Antibody Fv variants against UPF0235 protein CTR53_02560

The target was UPF0235 protein CTR53_02560 from Ferrovibrio: MTADGPLPWRAVADGLRLAVRLTPKAGRDGIEGLKPTADGGVELSVKVTAVPENGKANDALLRLLAKRLKLPVSSLQLVAGTTDRHKQILIGGDPSALETALRAAFLFSKE

The starting Fv, numbered sequentially along each chain, was: VH: QITLKESGPTLVKPTQTLTLTCTFSGFSLSEGIWIVSWIRQPPGKALEWLALIIYNDKTLNNPSLKSRLTVTKDTSKNQVVLTMTNMDPVDTATYYCARRDIFSHKEYWGQGTLVTVSS VL: DIQMTQSPSSLSTSVGDRVTITCRASQGISKYLAWYQQKPGKAPKLLIYEASKLQSGVASRFSGSGSGTDFTFTISSLQPEDVATYFCQQLAYRDFTFGQGTKLEIK

Here is the predicted structure of the unmutated complex.
Amino acid sequence: MTADGPLPWRAVADGLRLAVRLTPKAGRDGIEGLKPTADGGVELSVKVTAVPENGKANDALLRLLAKRLKLPVSSLQLVAGTTDRHKQILIGGDPSALETALRAAFLFSKE
Amino acid sequence: QITLKESGPTLVKPTQTLTLTCTFSGFSLSEGIWIVSWIRQPPGKALEWLALIIYNDKTLNNPSLKSRLTVTKDTSKNQVVLTMTNMDPVDTATYYCARRDIFSHKEYWGQGTLVTVSS
Amino acid sequence: DIQMTQSPSSLSTSVGDRVTITCRASQGISKYLAWYQQKPGKAPKLLIYEASKLQSGVASRFSGSGSGTDFTFTISSLQPEDVATYFCQQLAYRDFTFGQGTKLEIK
């Protein structure tokens, strides 16, 4: 991890936009870390046990993230990739506070 | 309203293990989204960050000291505990605990406790 | 292993003067820099986070700027109660290194 390296999120006017790679029908729910993308960026890799039908995997993704960040599920909105494994999620709120929470939850957990 | 207090021995001998406790008043460790850090300052010298624990029990240690440090949380006692092994006279310092509430950006410090390491 | 170098190490100036303290990181730390004030015998107090954001309850004469490796802390008009040692801290890399401090005096 570097301070100037690519991040799976960026600040926007009303929160953060988070890039996720979702794997449904997994053996366990889990956040698997950062995965590089072909364009030199990164995504947060997330697994859910829910099936990819009728929005169930998308709902499970939002609930898992909300739980890990201790945020209301209503503050998270899927804004792109409804039927695609590559998702864009808007997390509403103060961008500085959200970035601190995301860094604490996902970046500093590794040595 | 919100206070932190460091407690533990003020004198330890070289090679002993130091255990310091940070006790919180005015809020509960089961509430909120926060980071608790331990920081020390040798007399007349710069601050040195030691370790942290966050609201979800993940910890991070200063790499230069990582094998010597353990940070734990006891929610029932509303305490965060630092354990530092193999103390040496160079570890003589004032030890602080500090809590940062992530969403308010507010930061609260204890008064500090001086720990002297000598024979 | 990030080195944080503050300049100057000490500074003596008059009430009403503009005070400038700099902090240089040995590698890029983006905006993840904090400024602290510490008065003798007291715990440090956070003044500025994310390089430029003023903490709640902190006087507006305090400000910060910079990104990457070079950062500046400014007191626009020095007051008697601002006599203290000031520290920067990087929060980008996991050693969370403090600068060595700048002792500010009035004279």

All structures and binding outcomes here were computed, not measured.

Round 1 logged heavy F103M, and predicted affinity improved. In CDR-H3, the phenylalanine had rested against target L71, A97, L98 and A101. Methionine kept only A97, while light Y93 gained a hydrogen bond to the target A3 backbone. A flexible chain may have suited this helical surface better than a rigid ring, though the local contacts did not explain the gain. This variant became the baseline, the design on which further edits were made.

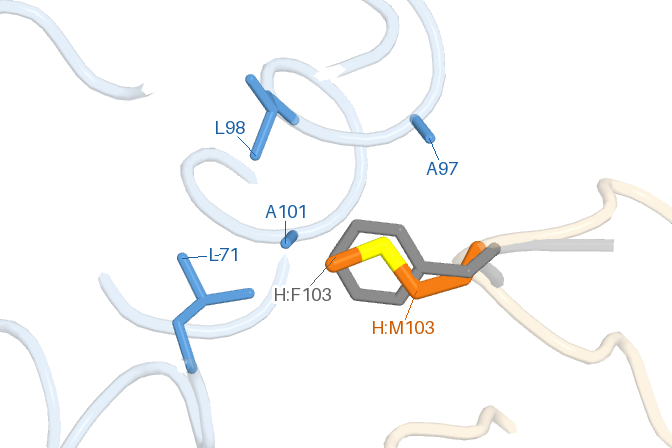
Heavy F103M beside target L71, A97, L98 and A101, with the old side chain gray, the new one orange and target residues blue. Each close-up shows one of several predicted models, with close polar atoms joined by dashes; some don't hold up in repeat predictions, and the text doesn't count them.

In round 2, light S30R/L91I raised predicted binding. The CDR-L1 serine had touched target A3, whereas the longer arginine hydrogen-bonded to the backbone of target D4 and G5 and lay against D4 and L7. Light position 91 kept its backbone hydrogen bond to target R103. Elsewhere, the heavy G32 backbone bonded to target K70, and light Y93 moved its hydrogen bond from target A3 to M1. Arginine's reach was a plausible cause, but neither edit was tested alone. Both were carried forward.

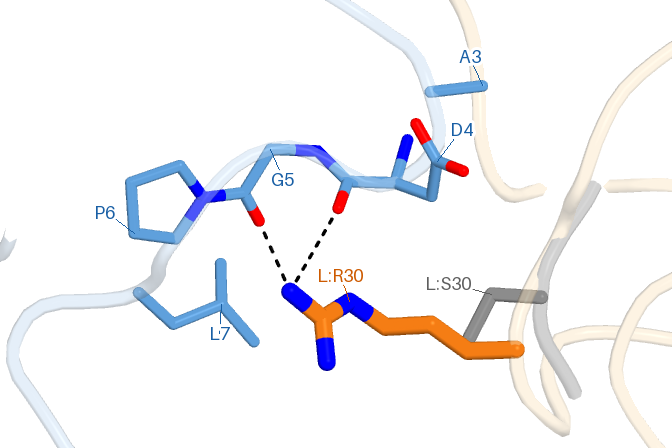
Light S30R beside target residues A3 to L7.

When heavy I102A was introduced into the baseline in round 3, modelled binding was greatly weakened. This CDR-H3 isoleucine had covered target T100 and A101, a helical patch that alanine was probably too short to fill. The variant could not be placed reliably on the target, so its contacts were unknown, and it was dropped.

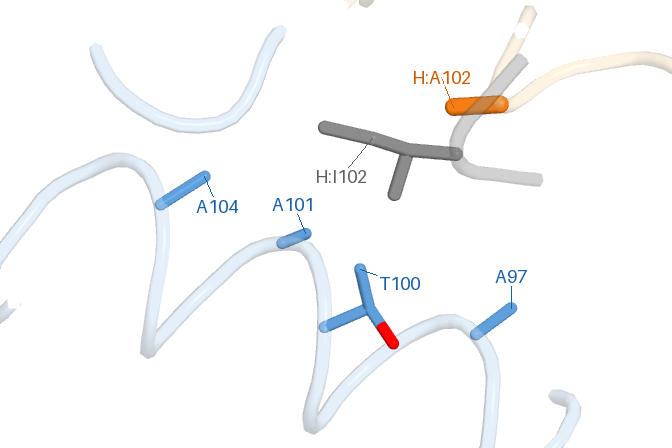
Heavy I102A laid onto the baseline pose, near target A97, T100, A101 and A104.

Round 4 modified the binder through heavy T59Y, and its expected affinity held steady. The CDR-H2 threonine had only grazed target F108 and S109. Tyrosine formed a backbone-to-backbone hydrogen bond with target K110, a contact that made no direct use of its ring. The baseline stayed as it was.

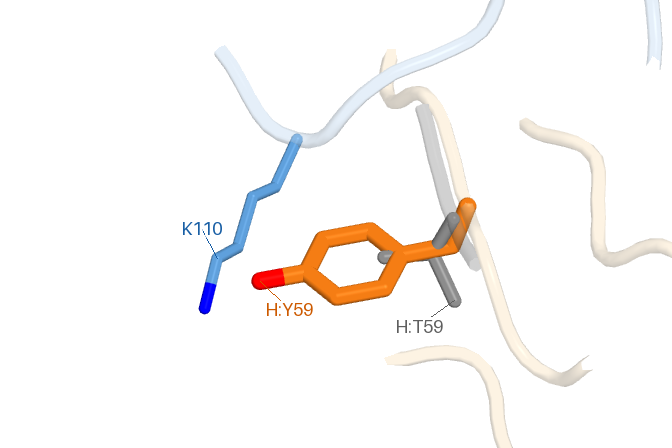
Heavy T59Y beside target K110.

The predicted outcome for heavy Y55W in round 5, compared with the baseline, was a gain. Tryptophan preserved the CDR-H2 tyrosine's hydrogen bond to the target R68 backbone and its contact with K70, and also reached target A101, A104 and A105. Alanines leave a helix face open, which probably suited the broader ring. The heavy S30 backbone also bonded to target K70 and heavy I102 met target A97, while heavy K58 left target S109. The edit joined the baseline.

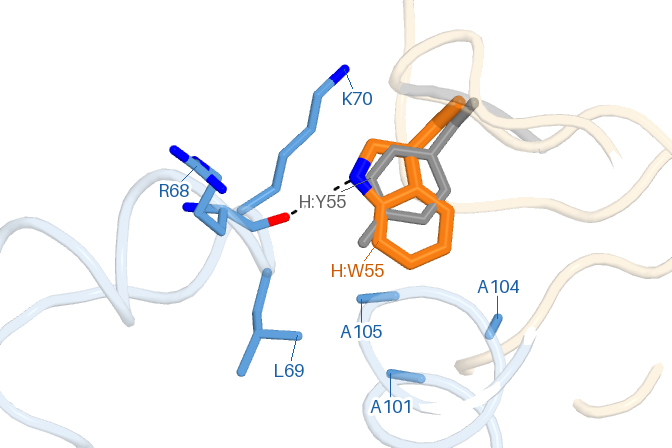
Heavy Y55W among target R68, K70, A101, A104 and A105.

Round 6 logged heavy I54F, and computed affinity worsened. Isoleucine had sat against target A104, and phenylalanine touched both A104 and F108. However, heavy I35 and L52 lost their respective contacts with those residues, and heavy W55 lost its hydrogen bond. The ring seemed to crowd out neighbours that already served this patch, and it was not kept.

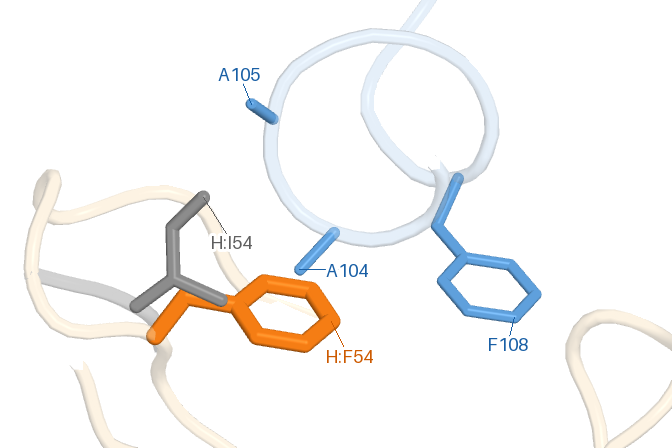
Heavy I54F beside target A104, A105 and F108.

In round 7, heavy H105R sharply lowered predicted binding. The CDR-H3 histidine had hydrogen-bonded to target D94 and leaned on S96 and A97. Arginine instead bonded to the target A13 backbone and touched G93 and D94. The binder shifted, and heavy S30, G32 and I33 all lost target K70. The longer side chain apparently did not fit the original arrangement, and the baseline kept histidine.

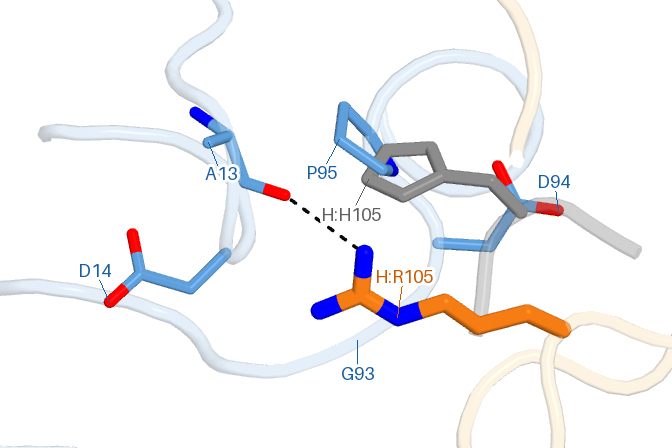
Heavy H105R near target A13, G93 and D94, with the old binder laid onto the new pose.

When heavy I35L/light I91T was introduced in round 8, modelled binding was weakened. Heavy I35 had touched target A104, but leucine found no lasting contact. Light T91 preserved the backbone bond to target R103, and heavy K58 came near the similarly positive target R68. Lost packing or repulsion could have contributed, but the effects of the two edits could not be separated. Neither was retained.

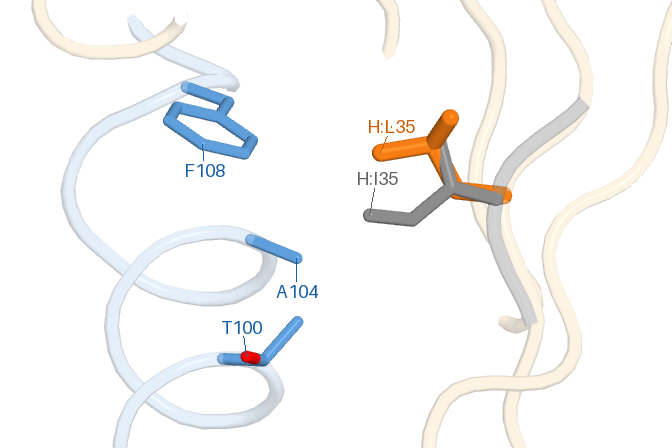
Heavy I35L beside target T100, A104 and F108.

Round 9 modified CDR-L1 through light I29M/Y32M, and expected affinity fell steeply. Light I29 had only brushed target A3, and its replacement made no stable contact. Light Y32 had hydrogen-bonded to target E99 and lain against E99 and R103, whereas methionine touched target S96 and E99 without that bond. The pose moved, breaking the salt bridge from light K31 to target E99 and the bond from light K53 to target S96. Losing the tyrosine may have unsettled this polar network, although it was not changed alone. The pair was discarded.

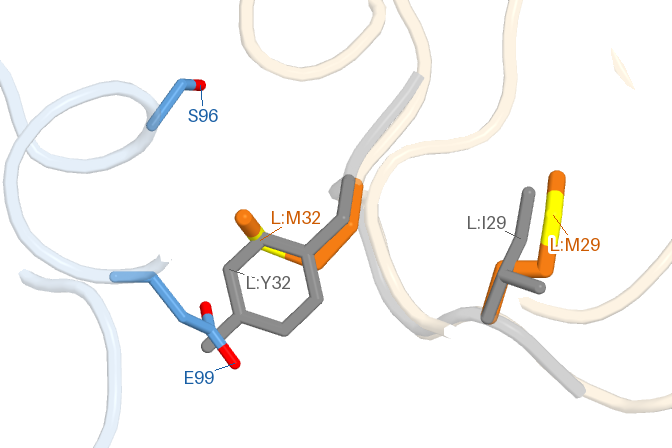
Light I29M/Y32M with target S96 and E99, the old binder laid onto the new pose.

The predicted outcome for heavy W55V in round 10, against the baseline, was a large loss. Valine still touched target K70 but gave up the R68 backbone bond and the alanine patch. Hydrogen bonds from heavy S30, G32 and K58 disappeared too, suggesting that the large ring had helped seat the surrounding loops. Tryptophan stayed.

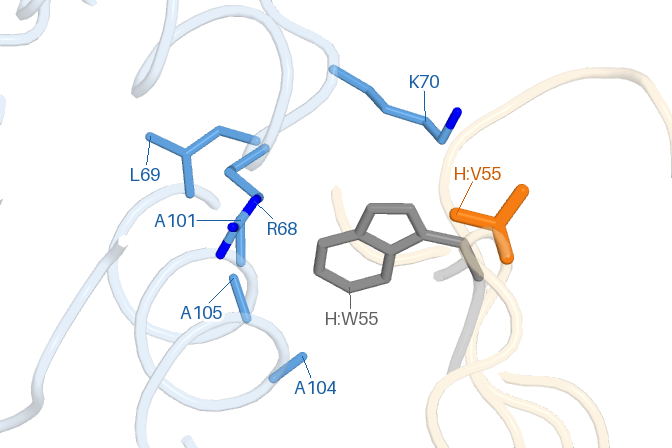
Heavy W55V among target R68, K70, A101, A104 and A105.

Round 11 logged light R30K/Y93V, and computed affinity was maintained. Like arginine, lysine lay along target D4 and L7, though it bonded to the backbone of A3 and G5 rather than D4 and G5. Valine took over the CDR-L3 tyrosine's contact with target A3. The target's N-terminal loop seemed to accept either pair, and the baseline was unchanged.

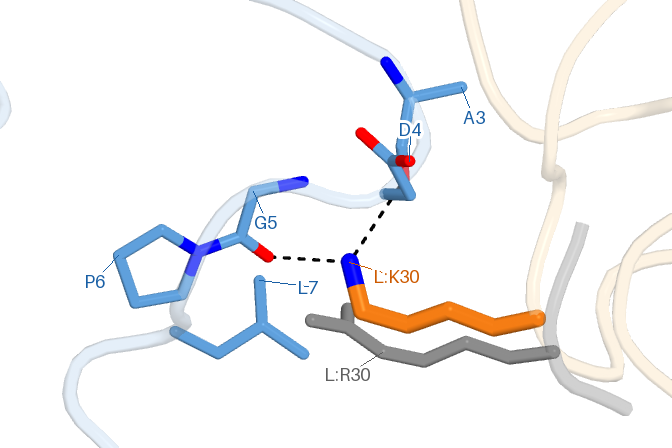
Light R30K beside target residues A3 to L7.

In round 12, heavy I102L greatly lowered predicted binding. Leucine held target T100 and A101 but lost A97. Despite some new contacts elsewhere, the bonds from heavy H105 to target D94 and from heavy K58 to target A105 also went. Taken with the alanine variant, this suggested that the site depended on isoleucine's branching as well as its bulk. The edit was set aside.

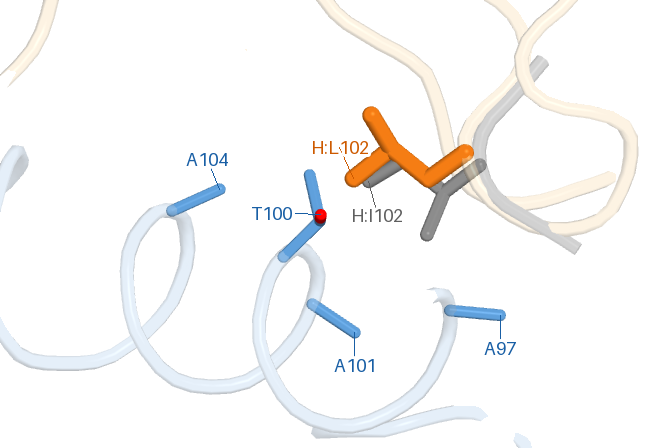
Heavy I102L beside target A97, T100, A101 and A104.

When heavy K58R was introduced in round 13, modelled binding was left essentially unchanged. Lysine had hydrogen-bonded to the target A105 backbone, while arginine touched target S109 and approached the positive R68. That exchange looked unfavorable, so the contacts did not readily explain the even result. The baseline kept lysine.

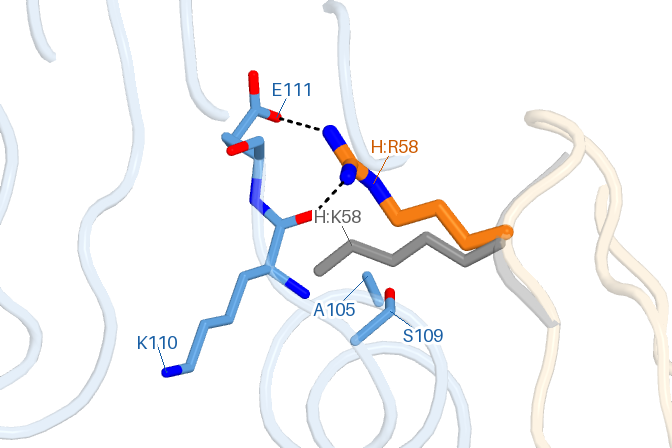
Heavy K58R beside target A105, S109, K110 and E111.

Round 14 modified CDR-L2 through light E50S, and expected affinity fell markedly. Glutamate had hydrogen-bonded to target S96 while sitting near the similarly negative E99. Serine removed that repulsion, yet no dependable bound arrangement emerged. The bond may have mattered more than the charge penalty, but without new contacts to inspect, the cause remained uncertain. Glutamate was retained.

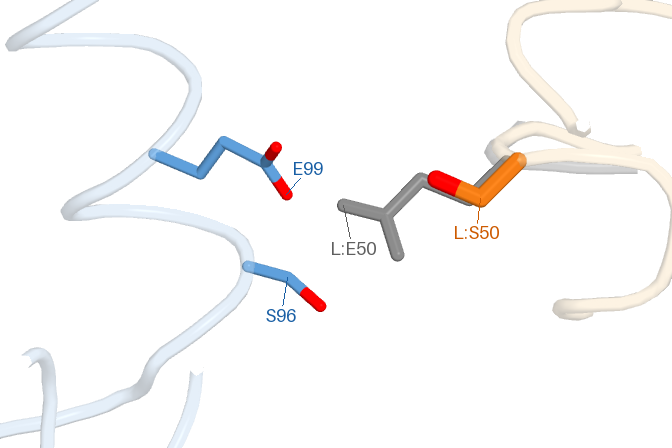
Light E50S laid onto the baseline pose, near target S96 and E99.

The predicted outcome for heavy W55L in round 15, relative to the baseline, was a large loss. Like valine, leucine kept only target K70, and heavy S30, G32 and K58 again lost their hydrogen bonds. Hydrophobicity alone appeared insufficient where tyrosine and tryptophan had each offered a ring and a hydrogen-bond donor. The edit was not adopted.

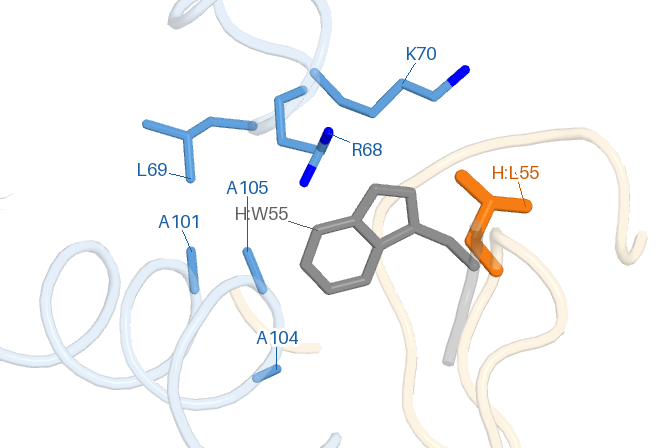
Heavy W55L among target R68, K70, A101, A104 and A105.

The best design was the baseline set in round 5, carrying heavy Y55W/F103M and light S30R/L91I. It was predicted to bind far better than the start, with a confidently modelled interface.

Its sequence was: VH: QITLKESGPTLVKPTQTLTLTCTFSGFSLSEGIWIVSWIRQPPGKALEWLALIIWNDKTLNNPSLKSRLTVTKDTSKNQVVLTMTNMDPVDTATYYCARRDIMSHKEYWGQGTLVTVSS VL: DIQMTQSPSSLSTSVGDRVTITCRASQGIRKYLAWYQQKPGKAPKLLIYEASKLQSGVASRFSGSGSGTDFTFTISSLQPEDVATYFCQQIAYRDFTFGQGTKLEIK

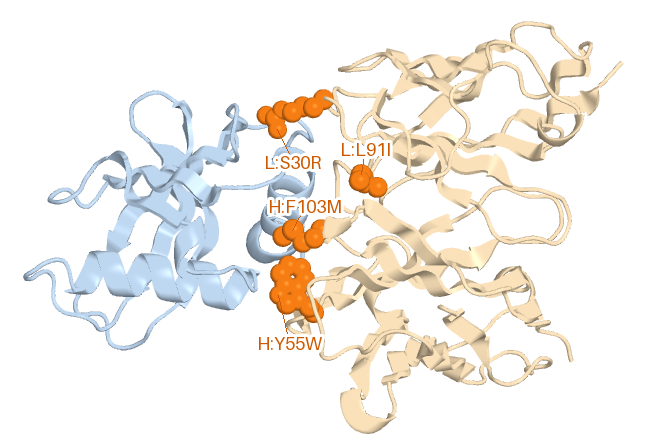
The final complex, with the target pale blue, the binder pale orange and side chains that differ from the start as orange spheres.

Overall, the predictions favored a close fit to the target's alanine-rich helical face, from A97 to A105. That meant a large aromatic donor at heavy 55, best supplied by tryptophan, with isoleucine at heavy 102 and methionine over phenylalanine at heavy 103. Isoleucines at heavy 35 and 54 covered target A104, while heavy L52, heavy L60 and light F96 gathered around target F108.

Around that core, the predictions favored polar groups of suitable reach: heavy H105 for target D94, light E50 for target S96 and, on paired evidence only, light Y32 for target E99 and a long basic residue at light 30 for the target's N-terminal backbone. Heavy 58 and 59 tolerated the substitutions tried. The changes to avoid, by these predictions, were aliphatic residues at heavy 55, a shorter or differently branched chain at heavy 102, extra bulk at heavy 54, arginine at heavy 105, and trimming light E50 to serine, even though it sat beside a like charge.